The most distinctive residue of this site is a glutamate on a β-strand, a negative charge with a tyrosine close by. It belongs to a bacterial methylase from Bacillota, annotated as bifunctional 3-demethylubiquinone-9 3-methyltransferase/2-octaprenyl-6-hydroxy phenol methylase. The binder is a nanobody, a single antibody domain that usually grips its target through three loops, CDR1 to CDR3. The complexes and the binding effects described here were all predicted by computer, not measured in a laboratory.

Target sequence: MSFNCPYFIDEFTQFVQSLKVKTALEVGYGSGELVEALHQAGIEAEGIDKSTELSNNKQAEYLYNVPWEDFIPTKKYDLVYSSGVIEHYLFSSEMNEFLKKITSFSKKYILTIAPNKNCIAYMNAKAKTTAPWKDELDFTPESLATIHDLAGLTVKQSGAMAAEWPRRFGPEPSEPYLVYCLAAASKATPKTAK

Starting nanobody: QVQLQESGGGLVQAGGSLRLSCAASGNSRSLRFLGWYRQAPGKEREFVAAIRLSGKTDYADSVKGRFTISRDNAKNTVYLQMNSLKPEDTAVYYCASISSGYWGQGTQVTVSS

The two are predicted to dock like this:
Amino acid sequence: MSFNCPYFIDEFTQFVQSLKVKTALEVGYGSGELVEALHQAGIEAEGIDKSTELSNNKQAEYLYNVPWEDFIPTKKYDLVYSSGVIEHYLFSSEMNEFLKKITSFSKKYILTIAPNKNCIAYMNAKAKTTAPWKDELDFTPESLATIHDLAGLTVKQSGAMAAEWPRRFGPEPSEPYLVYCLAAASKATPKTAK
Amino acid sequence: QVQLQESGGGLVQAGGSLRLSCAASGNSRSLRFLGWYRQAPGKEREFVAAIRLSGKTDYADSVKGRFTISRDNAKNTVYLQMNSLKPEDTAVYYCASISSGYWGQGTQVTVSS
Repeated sequence: MSFNCPYFIDEFTQFVQSLKVKTALEVGYGSGELVEALHQAGIEAEGIDKSTELSNNKQAEYLYNVPWEDFIPTKKYDLVYSSGVIEHYLFSSEMNEFLKKITSFSKKYILTIAPNKNCIAYMNAKAKTTAPWKDELDFTPESLATIHDLAGLTVKQSGAMAAEWPRRFGPEPSEPYLVYCLAAASKATPKTAK
Repeated sequence: QVQLQESGGGLVQAGGSLRLSCAASGNSRSLRFLGWYRQAPGKEREFVAAIRLSGKTDYADSVKGRFTISRDNAKNTVYLQMNSLKPEDTAVYYCASISSGYWGQGTQVTVSS
């Protein structure tokens, strides 16, 4: 499940700005709010998603209705990022294919963002639901970084984000809702194989 | 459903020209970002040129100055004018809806030396 609130959008935008990138691609843009925010910050951002049901701007020229498996980019991007995607790949081979494919879209950085296993408010809400996200993977900063390292990427930074967001799941204080991993696209496949 | 129909491929001598056409149909989102890709035998499919509904274009470095992409929005048709052709341009050329990930069947372009 992808959640975007104003404080996270600002936090994410500032984080990306600190990377000094000019182009970005979001894999699984959902509502499109992160792509829009990067546009407002002067970054040339585009997005791909297999579904447009959640999109706030179905007419945006920079948001594409295509699954990542089928996407062949017109350029490589300084940053390729995803939020709310990697936790869906329950098997290591699927997760590795995902990371390999999206790394092929990047010339500098990969950023993945996923729910934090240490966020008790989120984990309690997850345990109570019958919705499809009940079975999604959960990560710590360390486990997410390990996955990227094992995929052959050079991990630059990992940590937590969205400290104020857990209140959407319950009133109790909790660890931040999200974890992230920033990696360099080192040893990435030079071309998309056909 | 998105449908892409290429035409205009053929055999041409080096230095010559060809114009490819792609008749496109589908929902409005699928027609917003159209382009051409190519695949030579034994090589990966690669980007050639793309054009947005607005008329903005992008080109691969290898074809800049020689190829021109254009579109007729009334006909939903995309054109690739290929000038100063080289043997390295020999490939199957695919029209694509970049915004929806659909491909045409491809048209062969062969450039003889």

Both chains are numbered sequentially, so nanobody positions may differ from standard antibody schemes. The glutamate is target E46. Around it lie two more acids, E44 and E61, the tyrosines Y62 and Y64, and a loop containing I72, P73 and T74.

In the starting design, R52 in CDR2 formed a salt bridge with E46 and hydrogen bonds to Y64 and the backbone of E61. In CDR1, R32 met Q59, and F33 lay against Y64 and T74. In CDR3, I98 touched T74, while the backbone of S99 bonded to that of N65. Framework residues Y37, R45 and W103 covered I72, and F47 covered T74.

## Round 1: R32L

This swap replaced a charged CDR1 residue with a greasy one. R32 had hydrogen-bonded to target Q59 and rested against it. Predicted affinity rose, and L32 was carried forward. The leucine now sat against E61 instead. Elsewhere, binder R29 gained a hydrogen bond to target Y29, and K56 a salt bridge with E44. A leucine beside an acid is no obvious improvement, so these new polar contacts may account for more of the gain.

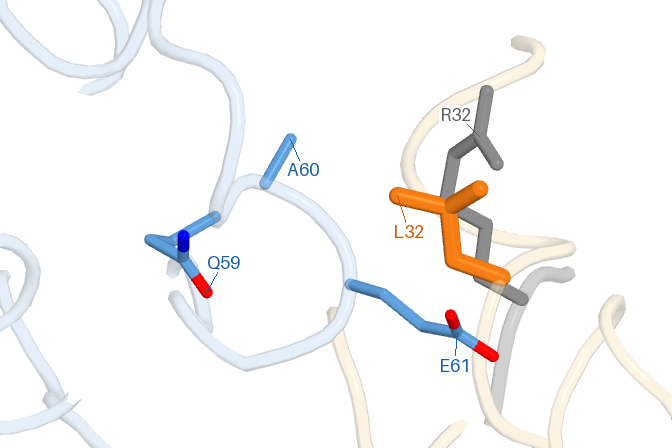
R32L, with the old side chain in gray, the new one in orange and target residues Q59, A60 and E61 in blue. Only one of the repeated predictions is pictured each time, with dashes for its possible hydrogen bonds; the description keeps to bonds found in a majority of the models.

## Round 2: R52N

In the best design so far, R52 of CDR2 bridged to E46, hydrogen-bonded to Y64 and the backbone of E61, and lay against E61 and Y62. The swap put asparagine there. Predicted affinity fell sharply, and R52 was kept. The model found no dependable placement for the variant, so its contacts cannot be read. Asparagine is polar but shorter and uncharged, and probably could not replace so many interactions.

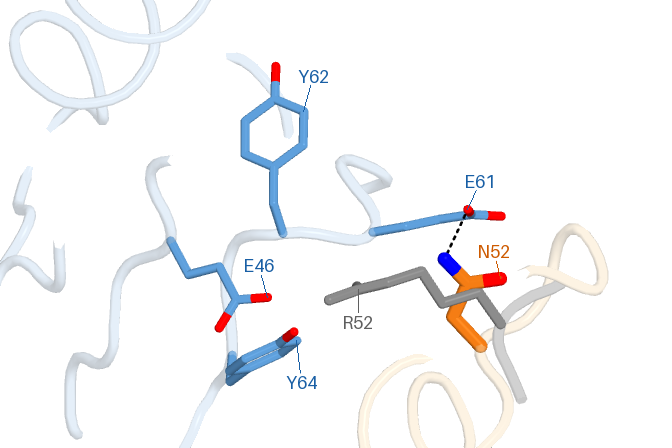
R52N beside target residues E46, E61, Y62 and Y64.

## Round 3: R52M

The same arginine, with the same contacts to E46, E61, Y62 and Y64, was next exchanged for methionine. Again there was a large drop in predicted affinity, and the best design so far stood. No trustworthy pose emerged. Methionine is long, but it has no charge to offer E46, which suggests that length alone is not enough here.

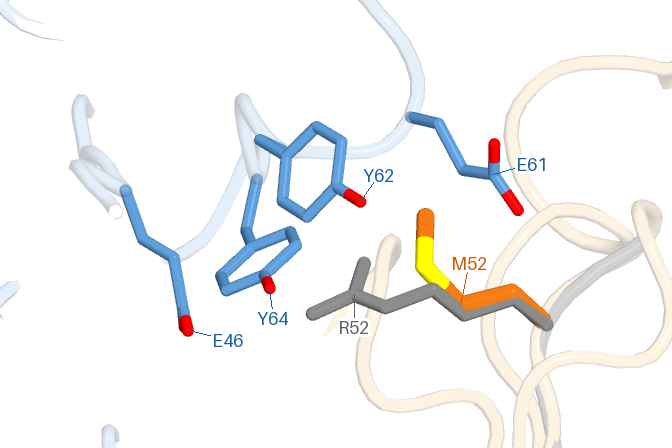
R52M, laid onto the earlier design's pose, with target residues E46, E61, Y62 and Y64.

## Round 4: F33I

F33, in CDR1, rested against Y64 and T74 of the target. The swap kept the position greasy but replaced the aromatic ring with a smaller, branched side chain. Predicted affinity fell by a wide margin, so F33 stayed. With the variant's pose uncertain, the cause can only be inferred: isoleucine has no ring to set against Y64.

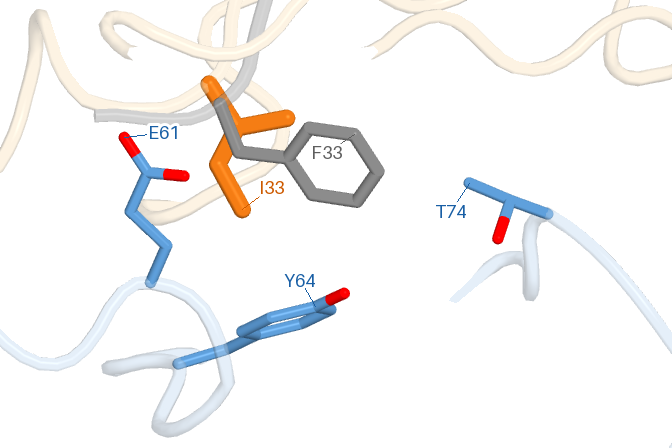
F33I beside target residues E61, Y64 and T74.

## Round 5: L32R, F33H and S99A

Three swaps came together. L32R restored the original arginine where leucine had been touching E61. F33H replaced the phenylalanine that lay against Y64 and T74. S99A altered a CDR3 serine whose backbone bonded to the backbone of N65. The trio brought a steep fall in predicted affinity and was not kept. The binding pose was unclear, and no single swap can be blamed. Still, R32 had been present in the starting design, and alanine retains a backbone for bonding, so neither change offers an obvious explanation.

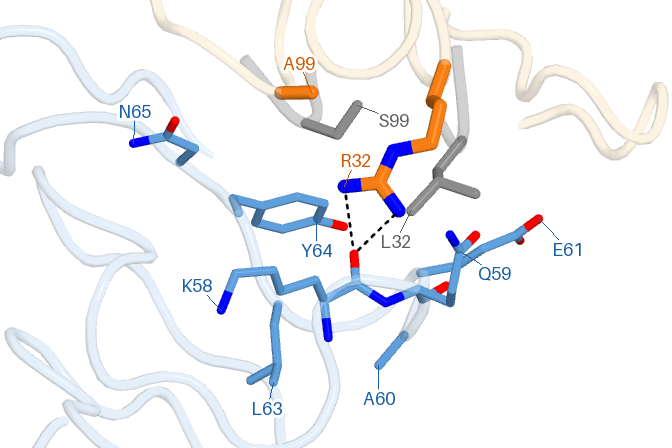
L32R and S99A, with target residues K58, Q59, A60, E61, L63, Y64 and N65.

## Round 6: F33R

Here F33, still in contact with Y64 and T74, gave way to arginine, a long and positively charged side chain. Up went the predicted affinity, and R33 joined the best design so far. It formed a salt bridge with E46, a natural match of opposite charges and the likeliest reason for the gain. Y37 also picked up a hydrogen bond to the backbone of P73, and S99 moved against Y64. There were costs: K56 lost its salt bridge with E44, and S99 its backbone bond to N65.

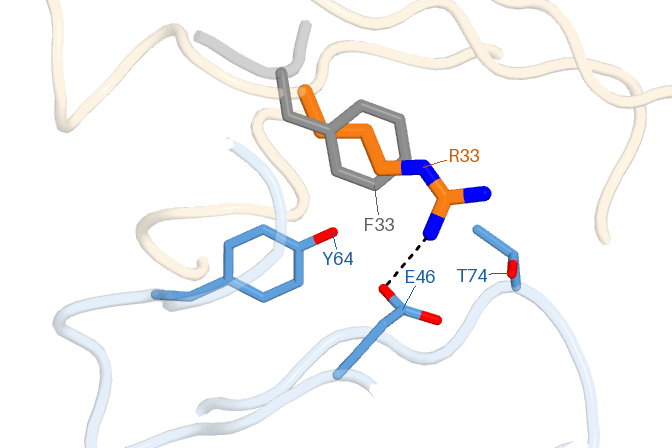
F33R beside target residues E46, Y64 and T74.

## Round 7: L53W

L53 sits in CDR2 and had no steady contact with the target. The swap introduced tryptophan, the largest side chain. Predicted affinity was essentially unchanged, so L53 was retained. W53 made only slight contact with E61. Other contacts did appear: R33 against Y64, K56 with E44, and the S99 backbone with N65. Why these brought no net benefit is not clear from the contacts.

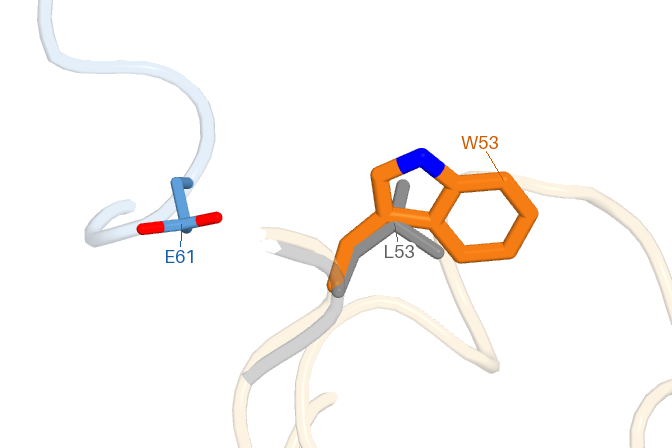
L53W beside target residue E61.

## Round 8: L32V, A96Y and S99D

This round trimmed L32, which touched E61, to valine. It also enlarged A96, a CDR3 residue only grazing I72, to tyrosine, and turned S99, then resting against Y64, into aspartate. The combination was predicted to bind far more weakly, and none of it was carried forward. No clear pose was available, and the effects cannot be separated. One plausible contributor is D99, which adds negative charge to a site already rich in acids.

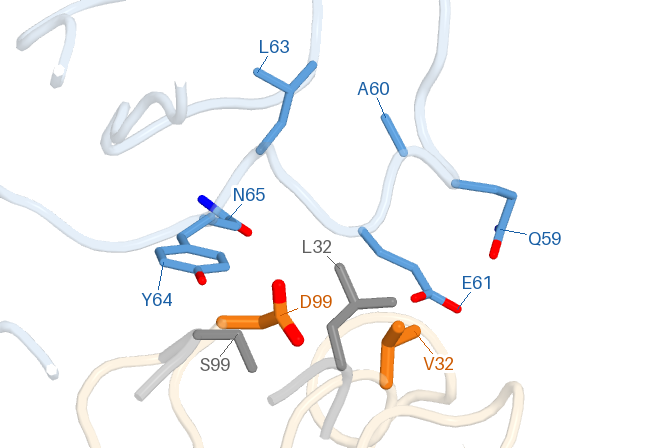
S99D and L32V, with target residues Q59, A60, E61, L63, Y64 and N65.

## Round 9: R29Y, S54R and Y102N

R29 in CDR1 had hydrogen-bonded to the backbone of L63, and S54 in CDR2 to E61, while Y102 in CDR3 brushed I72. They became tyrosine, arginine and asparagine. Predicted affinity rose, and all three swaps were carried forward. The nanobody shifted on the target. Binder Y29 now lay against L54, and its side chain hydrogen-bonded to the backbones of L63 and N65. R54 and N102 made no steady contact.

L32 also reached A60, R33 met Y64, and R45 touched I72, while Y37 lost its bond to P73, I98 its contact with T74, and S99 its contact with Y64. Tyrosine, both aromatic and able to hydrogen-bond, looks the likeliest contributor, but the swaps were not tested apart.

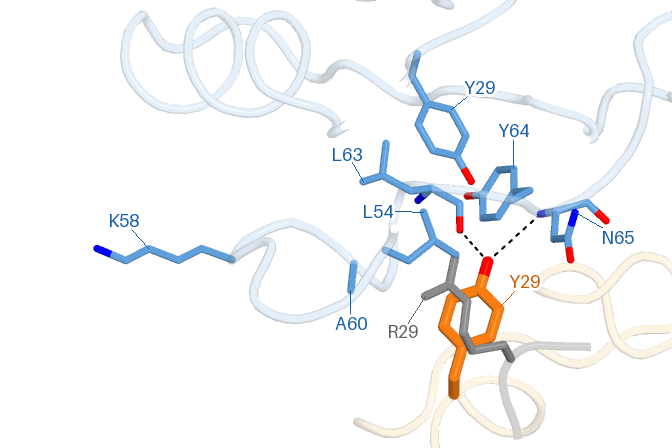
R29Y beside target residues Y29, L54, K58, A60, L63, Y64 and N65.

## Round 10: R52Y

R52 now hydrogen-bonded to Y64 and the backbone of E61 and rested against Y62. Tyrosine took its place. The result was a large decline in predicted affinity, and the arginine remained. The variant's position could not be modelled with confidence. Tyrosine can hydrogen-bond but carries no positive charge, a lack it shares with asparagine and methionine.

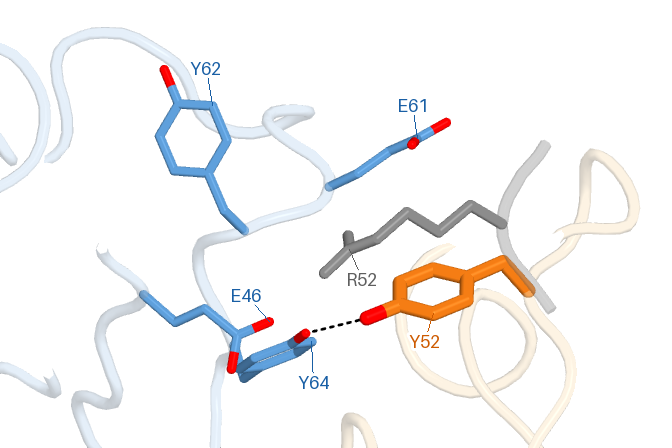
R52Y beside target residues E46, E61, Y62 and Y64.

## Round 11: Y29F

This swap removed a single hydroxyl group from binder Y29, which touched L54 and hydrogen-bonded to the backbones of L63 and N65. Predicted affinity dropped heavily, so Y29 was kept. Although the pose was unreliable, the chemistry is simple: phenylalanine keeps the ring, but its side chain cannot form those hydrogen bonds.

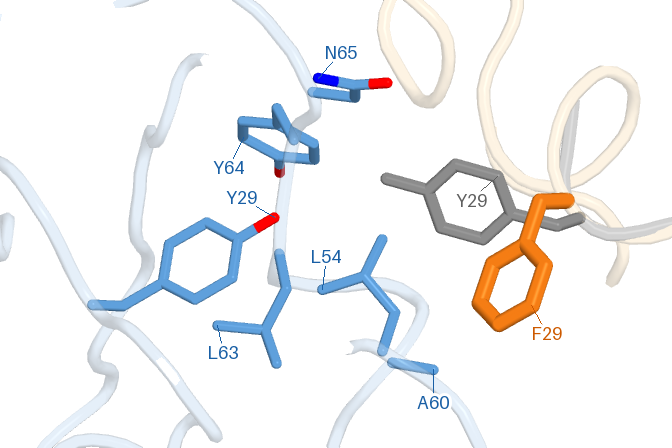
Y29F, laid onto the earlier design's pose, with target residues Y29, L54, A60, L63, Y64 and N65.

## Round 12: A50Q

A50, at the start of CDR2, made only faint contact with T74. Glutamine is longer and polar. With it, predicted affinity fell far below that of the best design so far, which was left unchanged. No firm placement came out of the modelling. The bigger side chain may not have fitted.

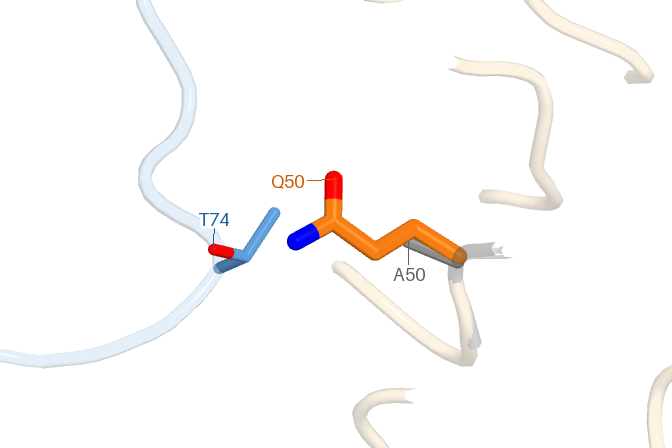
A50Q, laid onto the earlier design's pose, with target residue T74.

## Round 13: L32F, R33T and S99A

Three positions changed at once. L32 had rested against A60 and E61. R33 had bridged to E46 and both touched and hydrogen-bonded to Y64 and T74. The backbone of S99 had bonded to that of N65. Phenylalanine, threonine and alanine replaced them. Predicted affinity plunged, and the set was dropped. The complex had no well-defined pose. Loss of the charge facing E46 is a reasonable suspect, though the round does not isolate it.

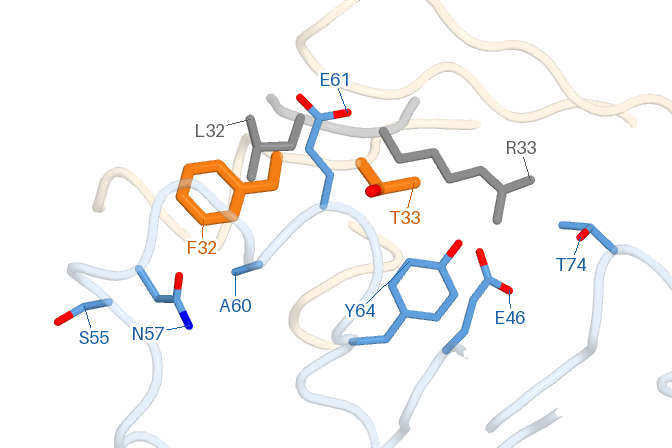
R33T and L32F, with target residues E46, S55, N57, A60, E61, Y64 and T74.

## Round 14: Y29L, R33K and S99F

Leucine replaced Y29, with its contact to L54 and bonds to the L63 and N65 backbones. Lysine replaced R33, which held E46, Y64 and T74, and phenylalanine replaced S99, whose backbone met N65. Much weaker binding was predicted, and the best design so far survived intact. Its rival had no settled pose. Leucine, like phenylalanine in Round 11, lacks the tyrosine hydroxyl, which may be part of the cause. What R33K or S99F did alone is unknown.

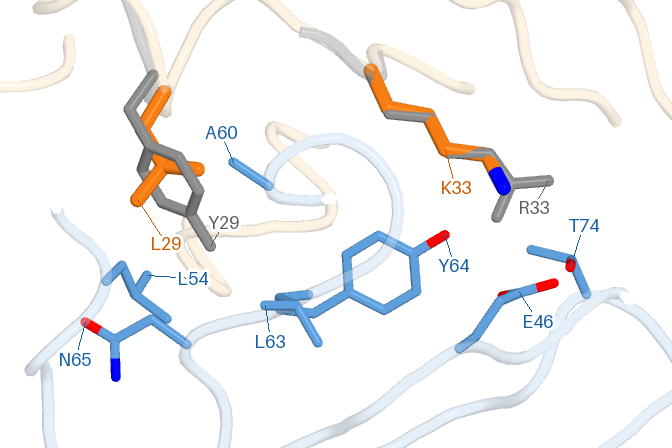
Y29L and R33K, laid onto the earlier design's pose, with target residues E46, L54, A60, L63, Y64, N65 and T74.

## Round 15: A50I

A50, still just grazing T74, was exchanged for isoleucine, which is larger and greasy. Predicted affinity fell steeply, and A50 was retained. The model gave no convincing pose. Since polar glutamine fared no better, size is a likelier problem than polarity.

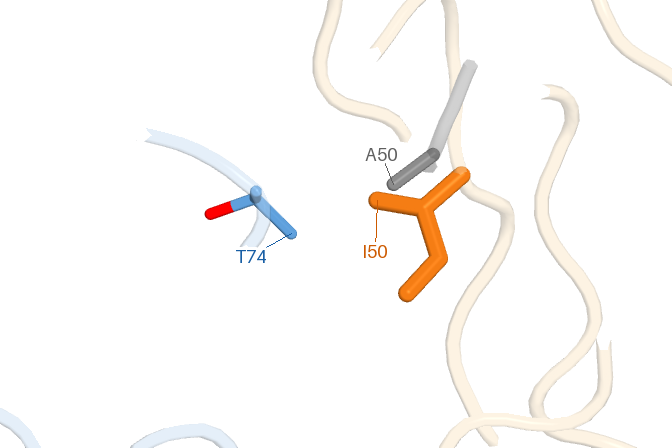
A50I beside target residue T74.

## The best design overall

The best design was the one reached in Round 9. It carries R29Y, R32L, F33R, S54R and Y102N, and its predicted affinity is far above that of the starting nanobody. Confidence in its modelled interface is only moderate.

Final nanobody: QVQLQESGGGLVQAGGSLRLSCAASGNSYSLLRLGWYRQAPGKEREFVAAIRLRGKTDYADSVKGRFTISRDNAKNTVYLQMNSLKPEDTAVYYCASISSGNWGQGTQVTVSS

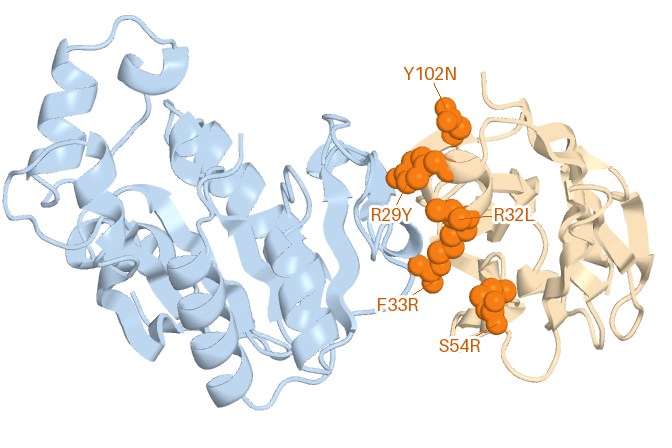
The whole final complex, with the target in pale blue, the binder in pale orange and the side chains that differ from the start as orange spheres.

## What this target wants from a binder

The predictions favor positive charge facing the acidic strand and its tyrosines. At position 52 they favor arginine, since asparagine, methionine and tyrosine each brought a large predicted loss. At 33 they also favor arginine, which improved on phenylalanine; threonine and lysine failed only in combinations, so their own effects remain open.

At 29, a tyrosine is favored, and its hydroxyl appears essential because phenylalanine alone was predicted to be much worse. At 32, leucine beat arginine in a direct comparison, while valine and phenylalanine were tried only alongside other swaps. Position 50 seems to need something as small as alanine.

Some advice is less certain. Every change at S99 came with others, so keeping serine is cautious rather than proven. Position 53 tolerated tryptophan without gain, and the separate value of R54 and N102 is unknown. Y37, R45, F47, I98 and W103 contact I72, T74 or Y64 but were never varied, so the predictions give no reason to disturb them. Above all, they advise against giving up the charge at 52, the hydroxyl at 29 or the small residue at 50.